# Fitting a minibinder to a DUF4115 domain

A tryptophan stands out from a strand of our target, a DUF4115 domain-containing protein from Burkholderiaceae. Around it lie more strands, a few loops and several arginines. Every structure and outcome we discuss is computed, and none has been checked by experiment.

The target sequence: RAGVSAAAPAQPASVAVAAGQSMVELKVKQDSWFSVRDKSGKELFSGLVRGGEAKQVAGDGPFKVTIGNKAGLDTVAFDGKPVDPAKYSAARGNVARFTLP

The starting binder, a helical protein of 81 residues: MREEAERIERELLREFNREMRAAQSFPEKVREEFEEMINEYKELLSEMKEAGNASAESLRFLLREFKADAREFKKENGLAQ

Predicted starting complex, target first:
Amino acid sequence: RAGVSAAAPAQPASVAVAAGQSMVELKVKQDSWFSVRDKSGKELFSGLVRGGEAKQVAGDGPFKVTIGNKAGLDTVAFDGKPVDPAKYSAARGNVARFTLP
Amino acid sequence: MREEAERIERELLREFNREMRAAQSFPEKVREEFEEMINEYKELLSEMKEAGNASAESLRFLLREFKADAREFKKENGLAQ
């Protein structure tokens, strides 16, 4: 369970995930704001993700996720599995807030 | 740098206030939805500041997205001027 050195050579673009933790990945086609909080409300990441890039965040699920510029979203994945778009497409407007799993 | 971010933040707050005032003329159900949208952006700003991520770049993004979202909301509800 060493960090990047154990996973990076075999699994590109992966973030080390401690035992019992989960991972959320955001891929965007336009610049989008991404914020992830863990089950305790601690912010694990917040920041701008540039169009064409991806961001991976590991922590203790369930996660509270916020996406600013929802229209720029390509995919969201939880533990390597694509999230059903219904989780974030039902919100009105261009800001989405939802939980994962 | 930091002073540019503060200037952009002040502009964003002015835009929130301007749109809140403009909303007073909307039909009540529309006004409530618009104010809720504004509050979502206020929460994003607060989260950026709490995380220490309220850079000029992030604030320009937020300002731009808020203006676009507000404009689209008004267009959808026949309130574009």

That tryptophan is the target's W33, and the binder's second and third helices meet it through M48 and F61. Binder glutamates pair with the target's R37, R50, R92 and R97. We compare each design with the incumbent, the best so far, and changes always refer to the binder.

## 1. L44N

L44N is predicted to be deleterious. The leucine, on helix 2, rests against the target's V95; with asparagine, no reliable binding arrangement emerges. A small polar amide is probably a poor partner for that greasy surface.

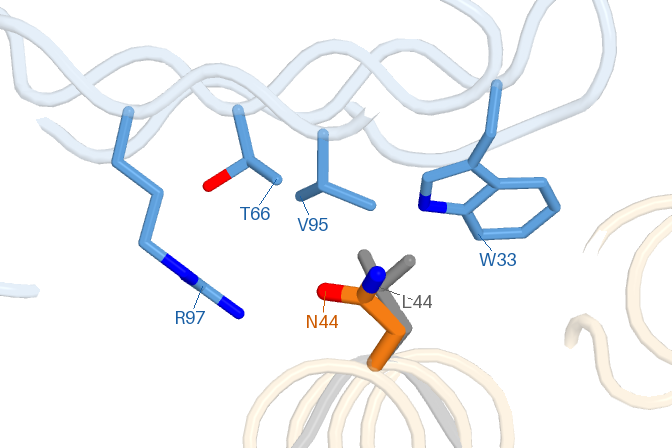
L44N laid onto the earlier pose near target W33, T66, V95 and R97, with the old side chain gray, the new one orange and the target's residues blue. The close-ups each come from a single predicted structure, whose polar contacts are dashed; a bond that most other predictions lack is treated as absent in the text.

## 2. E40D

E40D is predicted to be neutral. On helix 2, the glutamate only grazes the target's V95 and R97, while the shorter aspartate settles against V95. Binder D69 also reaches the target's G93 and N94, but the incumbent stays.

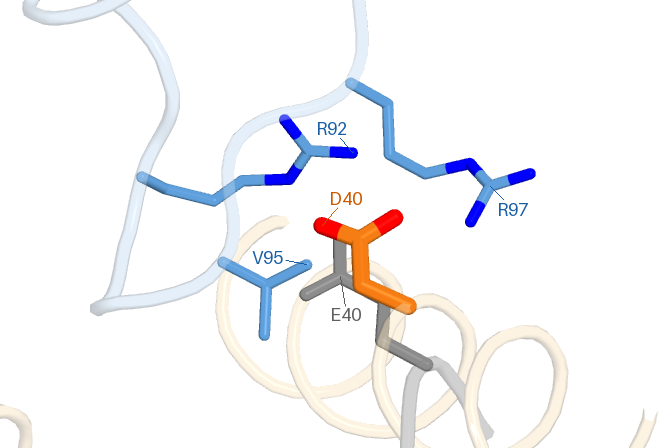
E40D beside target R92, V95 and R97.

## 3. L44F/F61M

L44F/F61M is expected to hurt badly. Besides replacing the leucine, it removes a helix 3 ring that touches the target's D31, S32, W33, L48 and N69. The modelled complex becomes uncertain. Crowding at 44 or lost packing at 61 could be responsible.

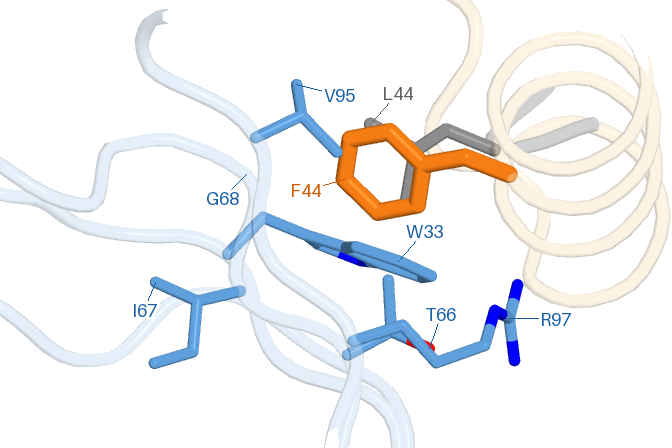
L44F among target W33, T66, I67, G68, V95 and R97.

## 4. E50Q/S58E

E50Q/S58E leaves predicted binding about the same. Position 50, on helix 2, gives up its salt bridge to the target's R37, and binder E43 loses its bridge to target R97. On helix 3, glutamate 58 lies against the target's W33, which serine hardly reached. Gains and losses may cancel, and we keep neither change.

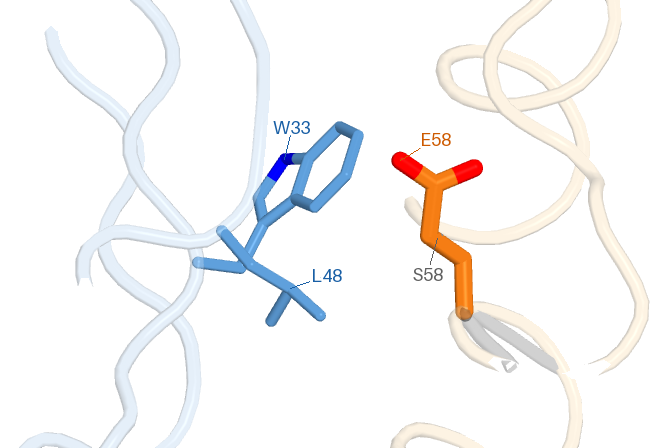
S58E near target W33 and L48, with the old binder laid onto the new pose.

## 5. E43F/E47K/S58E

With E43F/E47K/S58E, the binder is predicted to bind worse. E43 and E47, both on helix 2, had formed salt bridges with the target's R97. Both acids are now gone, and there is no dependable pose to inspect. Lysine near an arginine is a plausible problem, though this design cannot single it out.

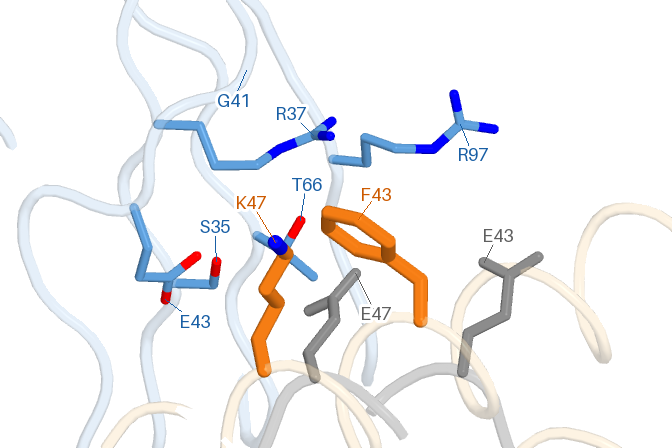
E47K and E43F near target S35, R37, G41, E43, T66 and R97.

## 6. L44M

L44M is expected to make little difference. Methionine keeps leucine's contact with the target's V95 and extends to its W33 and T66. A flexible nonpolar chain seems acceptable here, but the wider reach brings no advantage, so leucine stays.

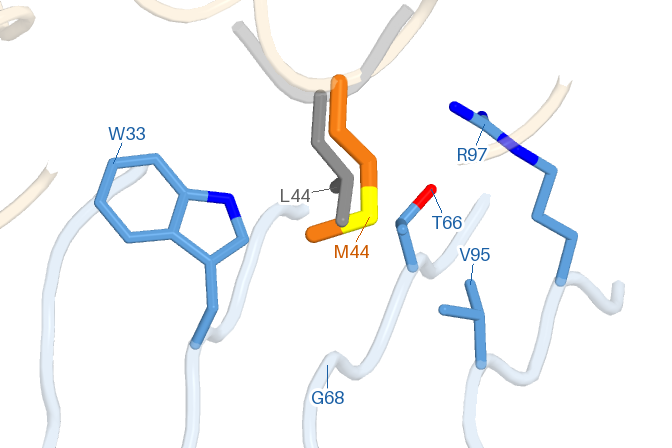
L44M among target W33, T66, G68, V95 and R97.

## 7. E40D/E43F/S58E

E40D/E43F/S58E is predicted to be beneficial, and it becomes the incumbent. Binder F43 trades a salt bridge for packing against the target's T66 and R97, while D40 now pairs with R97 and touches V95. Binder E47 leaves R97 and leans on the target's W33.

Binder E58 hydrogen-bonds to that tryptophan and lies against it and target L48, a good fit for a carboxylate that can accept a bond from the indole NH. The credit belongs to the combination, since E40D alone was neutral.

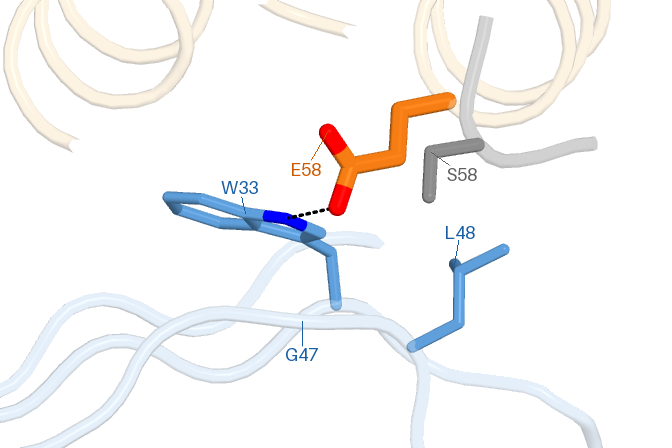
S58E beside target W33, G47 and L48.

## 8. E47K

E47K alone is predicted to be strongly deleterious. In the incumbent, this glutamate touches the target's W33 and forms a salt bridge with its R37. Lysine leaves no convincing pose, probably because attraction becomes repulsion. That may also account for design 5.

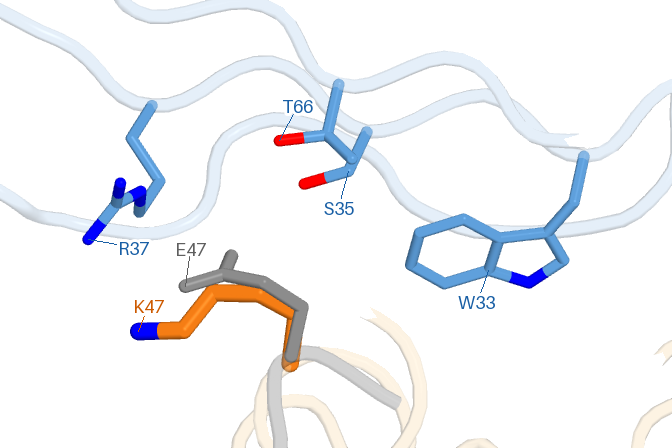
E47K near target W33, S35, R37 and T66.

## 9. E50Q

E50Q is expected to help, and we carry it forward. The salt bridge to the target's R37 becomes a hydrogen bond, and binder L44 slips off target V95. These contacts do not readily explain a gain. Perhaps, with binder E47 now paired to R37, a neutral neighbour suits better than another acid; in design 4, the same change came in a different setting.

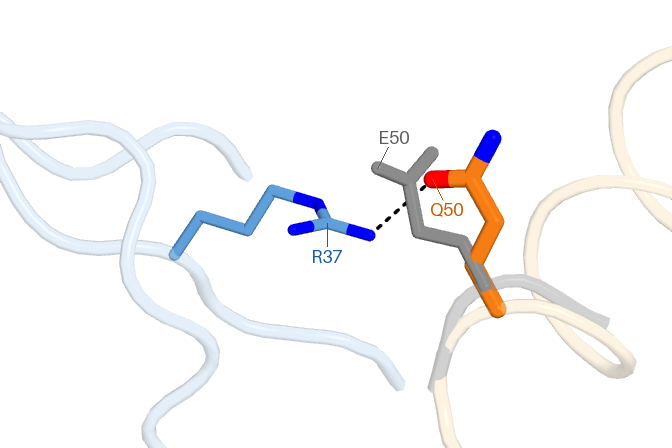
E50Q beside target R37.

## 10. L44E

L44E is predicted to bind far worse. The incumbent's leucine sits against the target's W33, and with glutamate the binder finds no trustworthy placement. Burying a charge here is likely costly, consistent with asparagine faring poorly and methionine being tolerated.

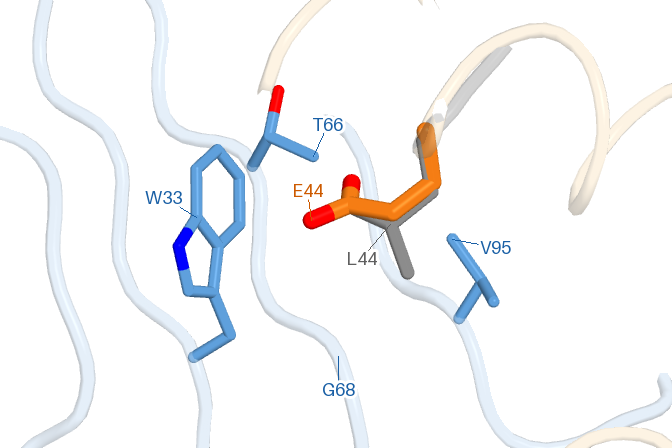
L44E laid onto the earlier pose near target W33, T66, G68 and V95.

## 11. E65H

E65H is predicted to be beneficial and joins the incumbent. On helix 3, histidine preserves the contact with the target's N69 but drops the hydrogen bond to its N94. Binder L44 regains target V95. A flat, largely uncharged ring may suit this loop, although the contacts leave the reason open.

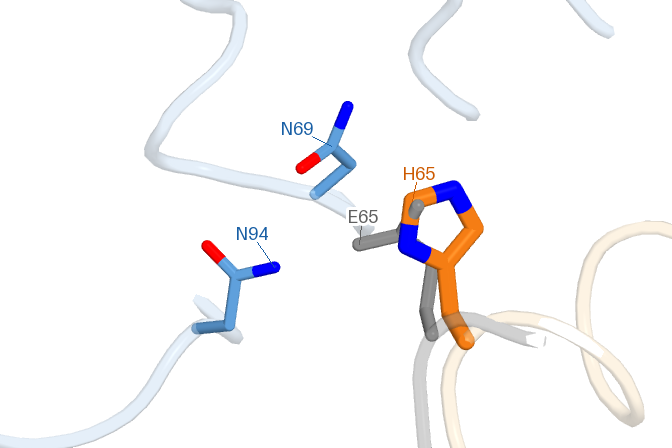
E65H beside target N69 and N94.

## 12. E33D/E57L/H65N

E33D/E57L/H65N is expected to hurt severely. Binder position 33, on helix 2, remains at the fringe of target R92. On helix 3, leucine 57 loses the salt bridge to the target's R50 and most contact with its L48, while asparagine 65 only brushes target N69 and N94. Binder E58 also loses its hydrogen bond to target W33. Helix 3 appears to loosen, but we cannot blame one change.

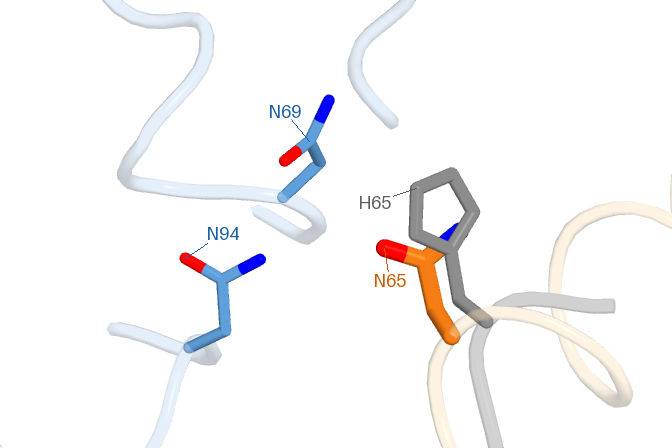
H65N beside target N69 and N94.

## 13. Q50M/E57I

Predicted binding is much worse with Q50M/E57I. Methionine gives up the hydrogen bond to the target's R37, and isoleucine cannot pair with its R50 and scarcely reaches its L48. Binder E58 comes away from target W33 too. Both changes put nonpolar groups opposite arginines, which probably need polar partners.

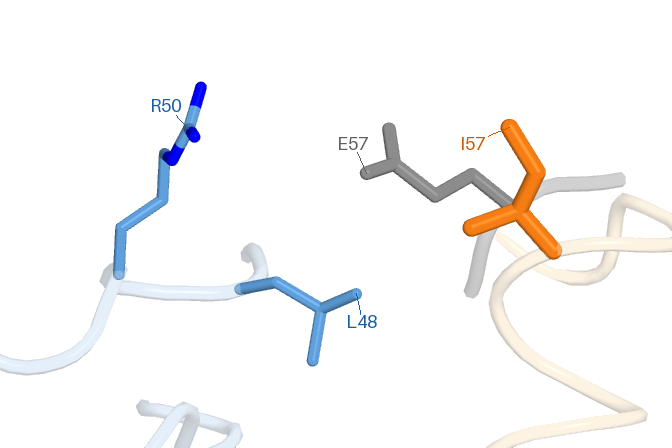
E57I near target L48 and R50.

## 14. Y41T

Y41T is predicted to be deleterious. This helix 2 tyrosine only skims the target's N94 in the incumbent, and threonine makes no lasting contact. So small a loss hardly explains the result. The ring may support the binder's own fold, or the β-branched threonine may weaken the helix.

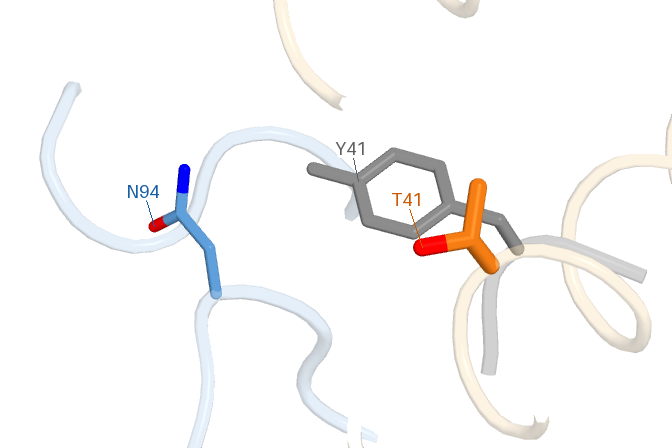
Y41T near target N94.

## 15. E33D/F61V

E33D/F61V is expected to hurt greatly. Binder D33 gains a salt bridge to the target's R92. However, F61 had spanned the target's D31, S32, W33, L48, G68 and N69, and valine retains only L48. Binder E47 and E58 also lose interactions with target W33. Losing the broad ring is the likelier cause, in keeping with design 3.

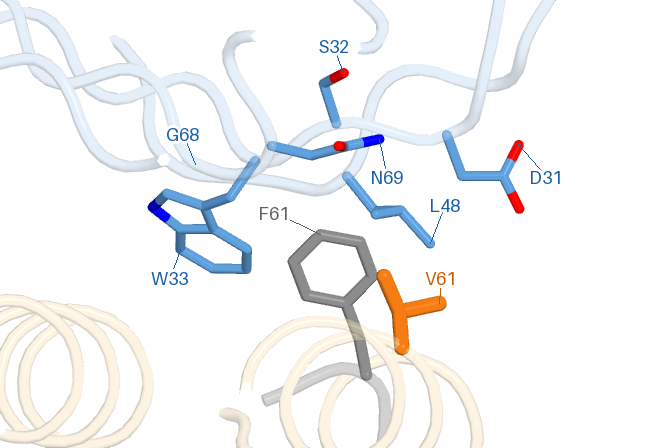
F61V among target D31, S32, W33, L48, G68 and N69.

## 16. Y41F/F43Y/E58L

Y41F/F43Y/E58L is predicted to bind far worse. Binder F41 meets the target's V95, and Y43 keeps its packing while adding a hydrogen bond to target R37. Leucine 58 holds on to target L48 but loses both the packing and the hydrogen bond with W33. Binder E47 leaves that tryptophan as well. These losses plausibly outweigh the gains, though no change is tested alone.

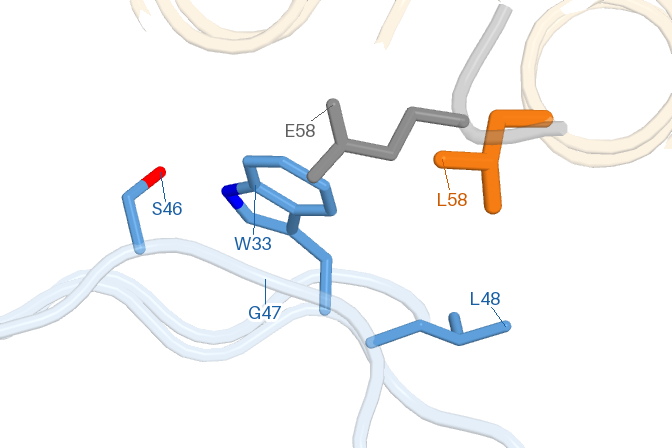
E58L near target W33, S46, G47 and L48.

## 17. M1S/D69E

M1S/D69E is expected to help and becomes the incumbent. Neither residue at the binder's N-terminus engages the target consistently. On helix 3, D69 was just within reach of target N94; the longer glutamate lies against G93 and N94 and hydrogen-bonds to the N94 backbone. That makes D69E the more likely contributor, but it is not isolated, and aspartate made similar contacts in design 12.

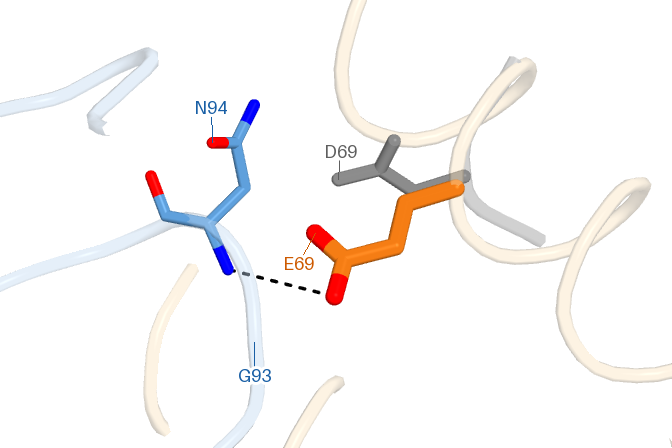
D69E beside target G93 and N94.

## What this target wants

The best design carries M1S/E40D/E43F/E50Q/S58E/E65H/D69E. It is predicted to bind far better than the start, with a confidently modelled interface.

Its sequence: SREEAERIERELLREFNREMRAAQSFPEKVREEFEEMINDYKFLLSEMKQAGNASAEELRFLLRHFKAEAREFKKENGLAQ

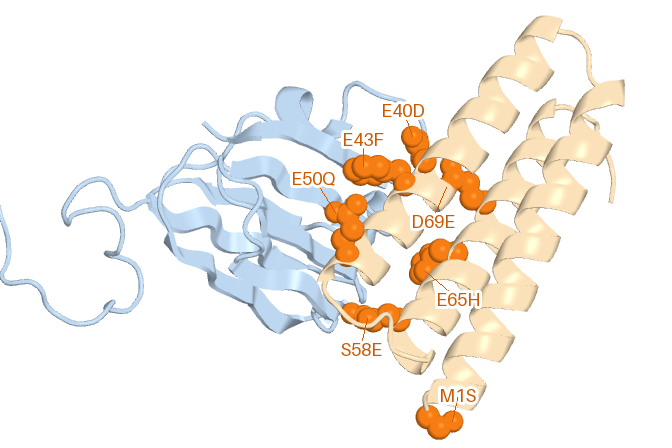
The final complex, with the target pale blue, the binder pale orange and side chains that differ from the start as orange spheres.

The predictions favor a binder that surrounds the target's W33. That means a broad aromatic ring at binder position 61, leucine or methionine at 44, the original M48, and a glutamate at 58 that can both pack and hydrogen-bond.

Around this core, they favor acids at binder positions 47 and 57, facing the target's R37 and R50, with a neutral glutamine at 50. Binder D40 and F43 suit the target's T66, V95 and R97 patch as part of a combination. Toward the target's loops, the preferred residues are tyrosine at 41, histidine at 65 and probably glutamate at 69.

They disfavor a polar or charged residue at 44, lysine at 47 and threonine at 41. Shrinking 61 or making 57 or 58 nonpolar also looks risky, though those changes were only tried alongside others. Added contacts alone are a poor guide: several designs gain some at the edges while losing their hold on the tryptophan, and are predicted to bind much worse.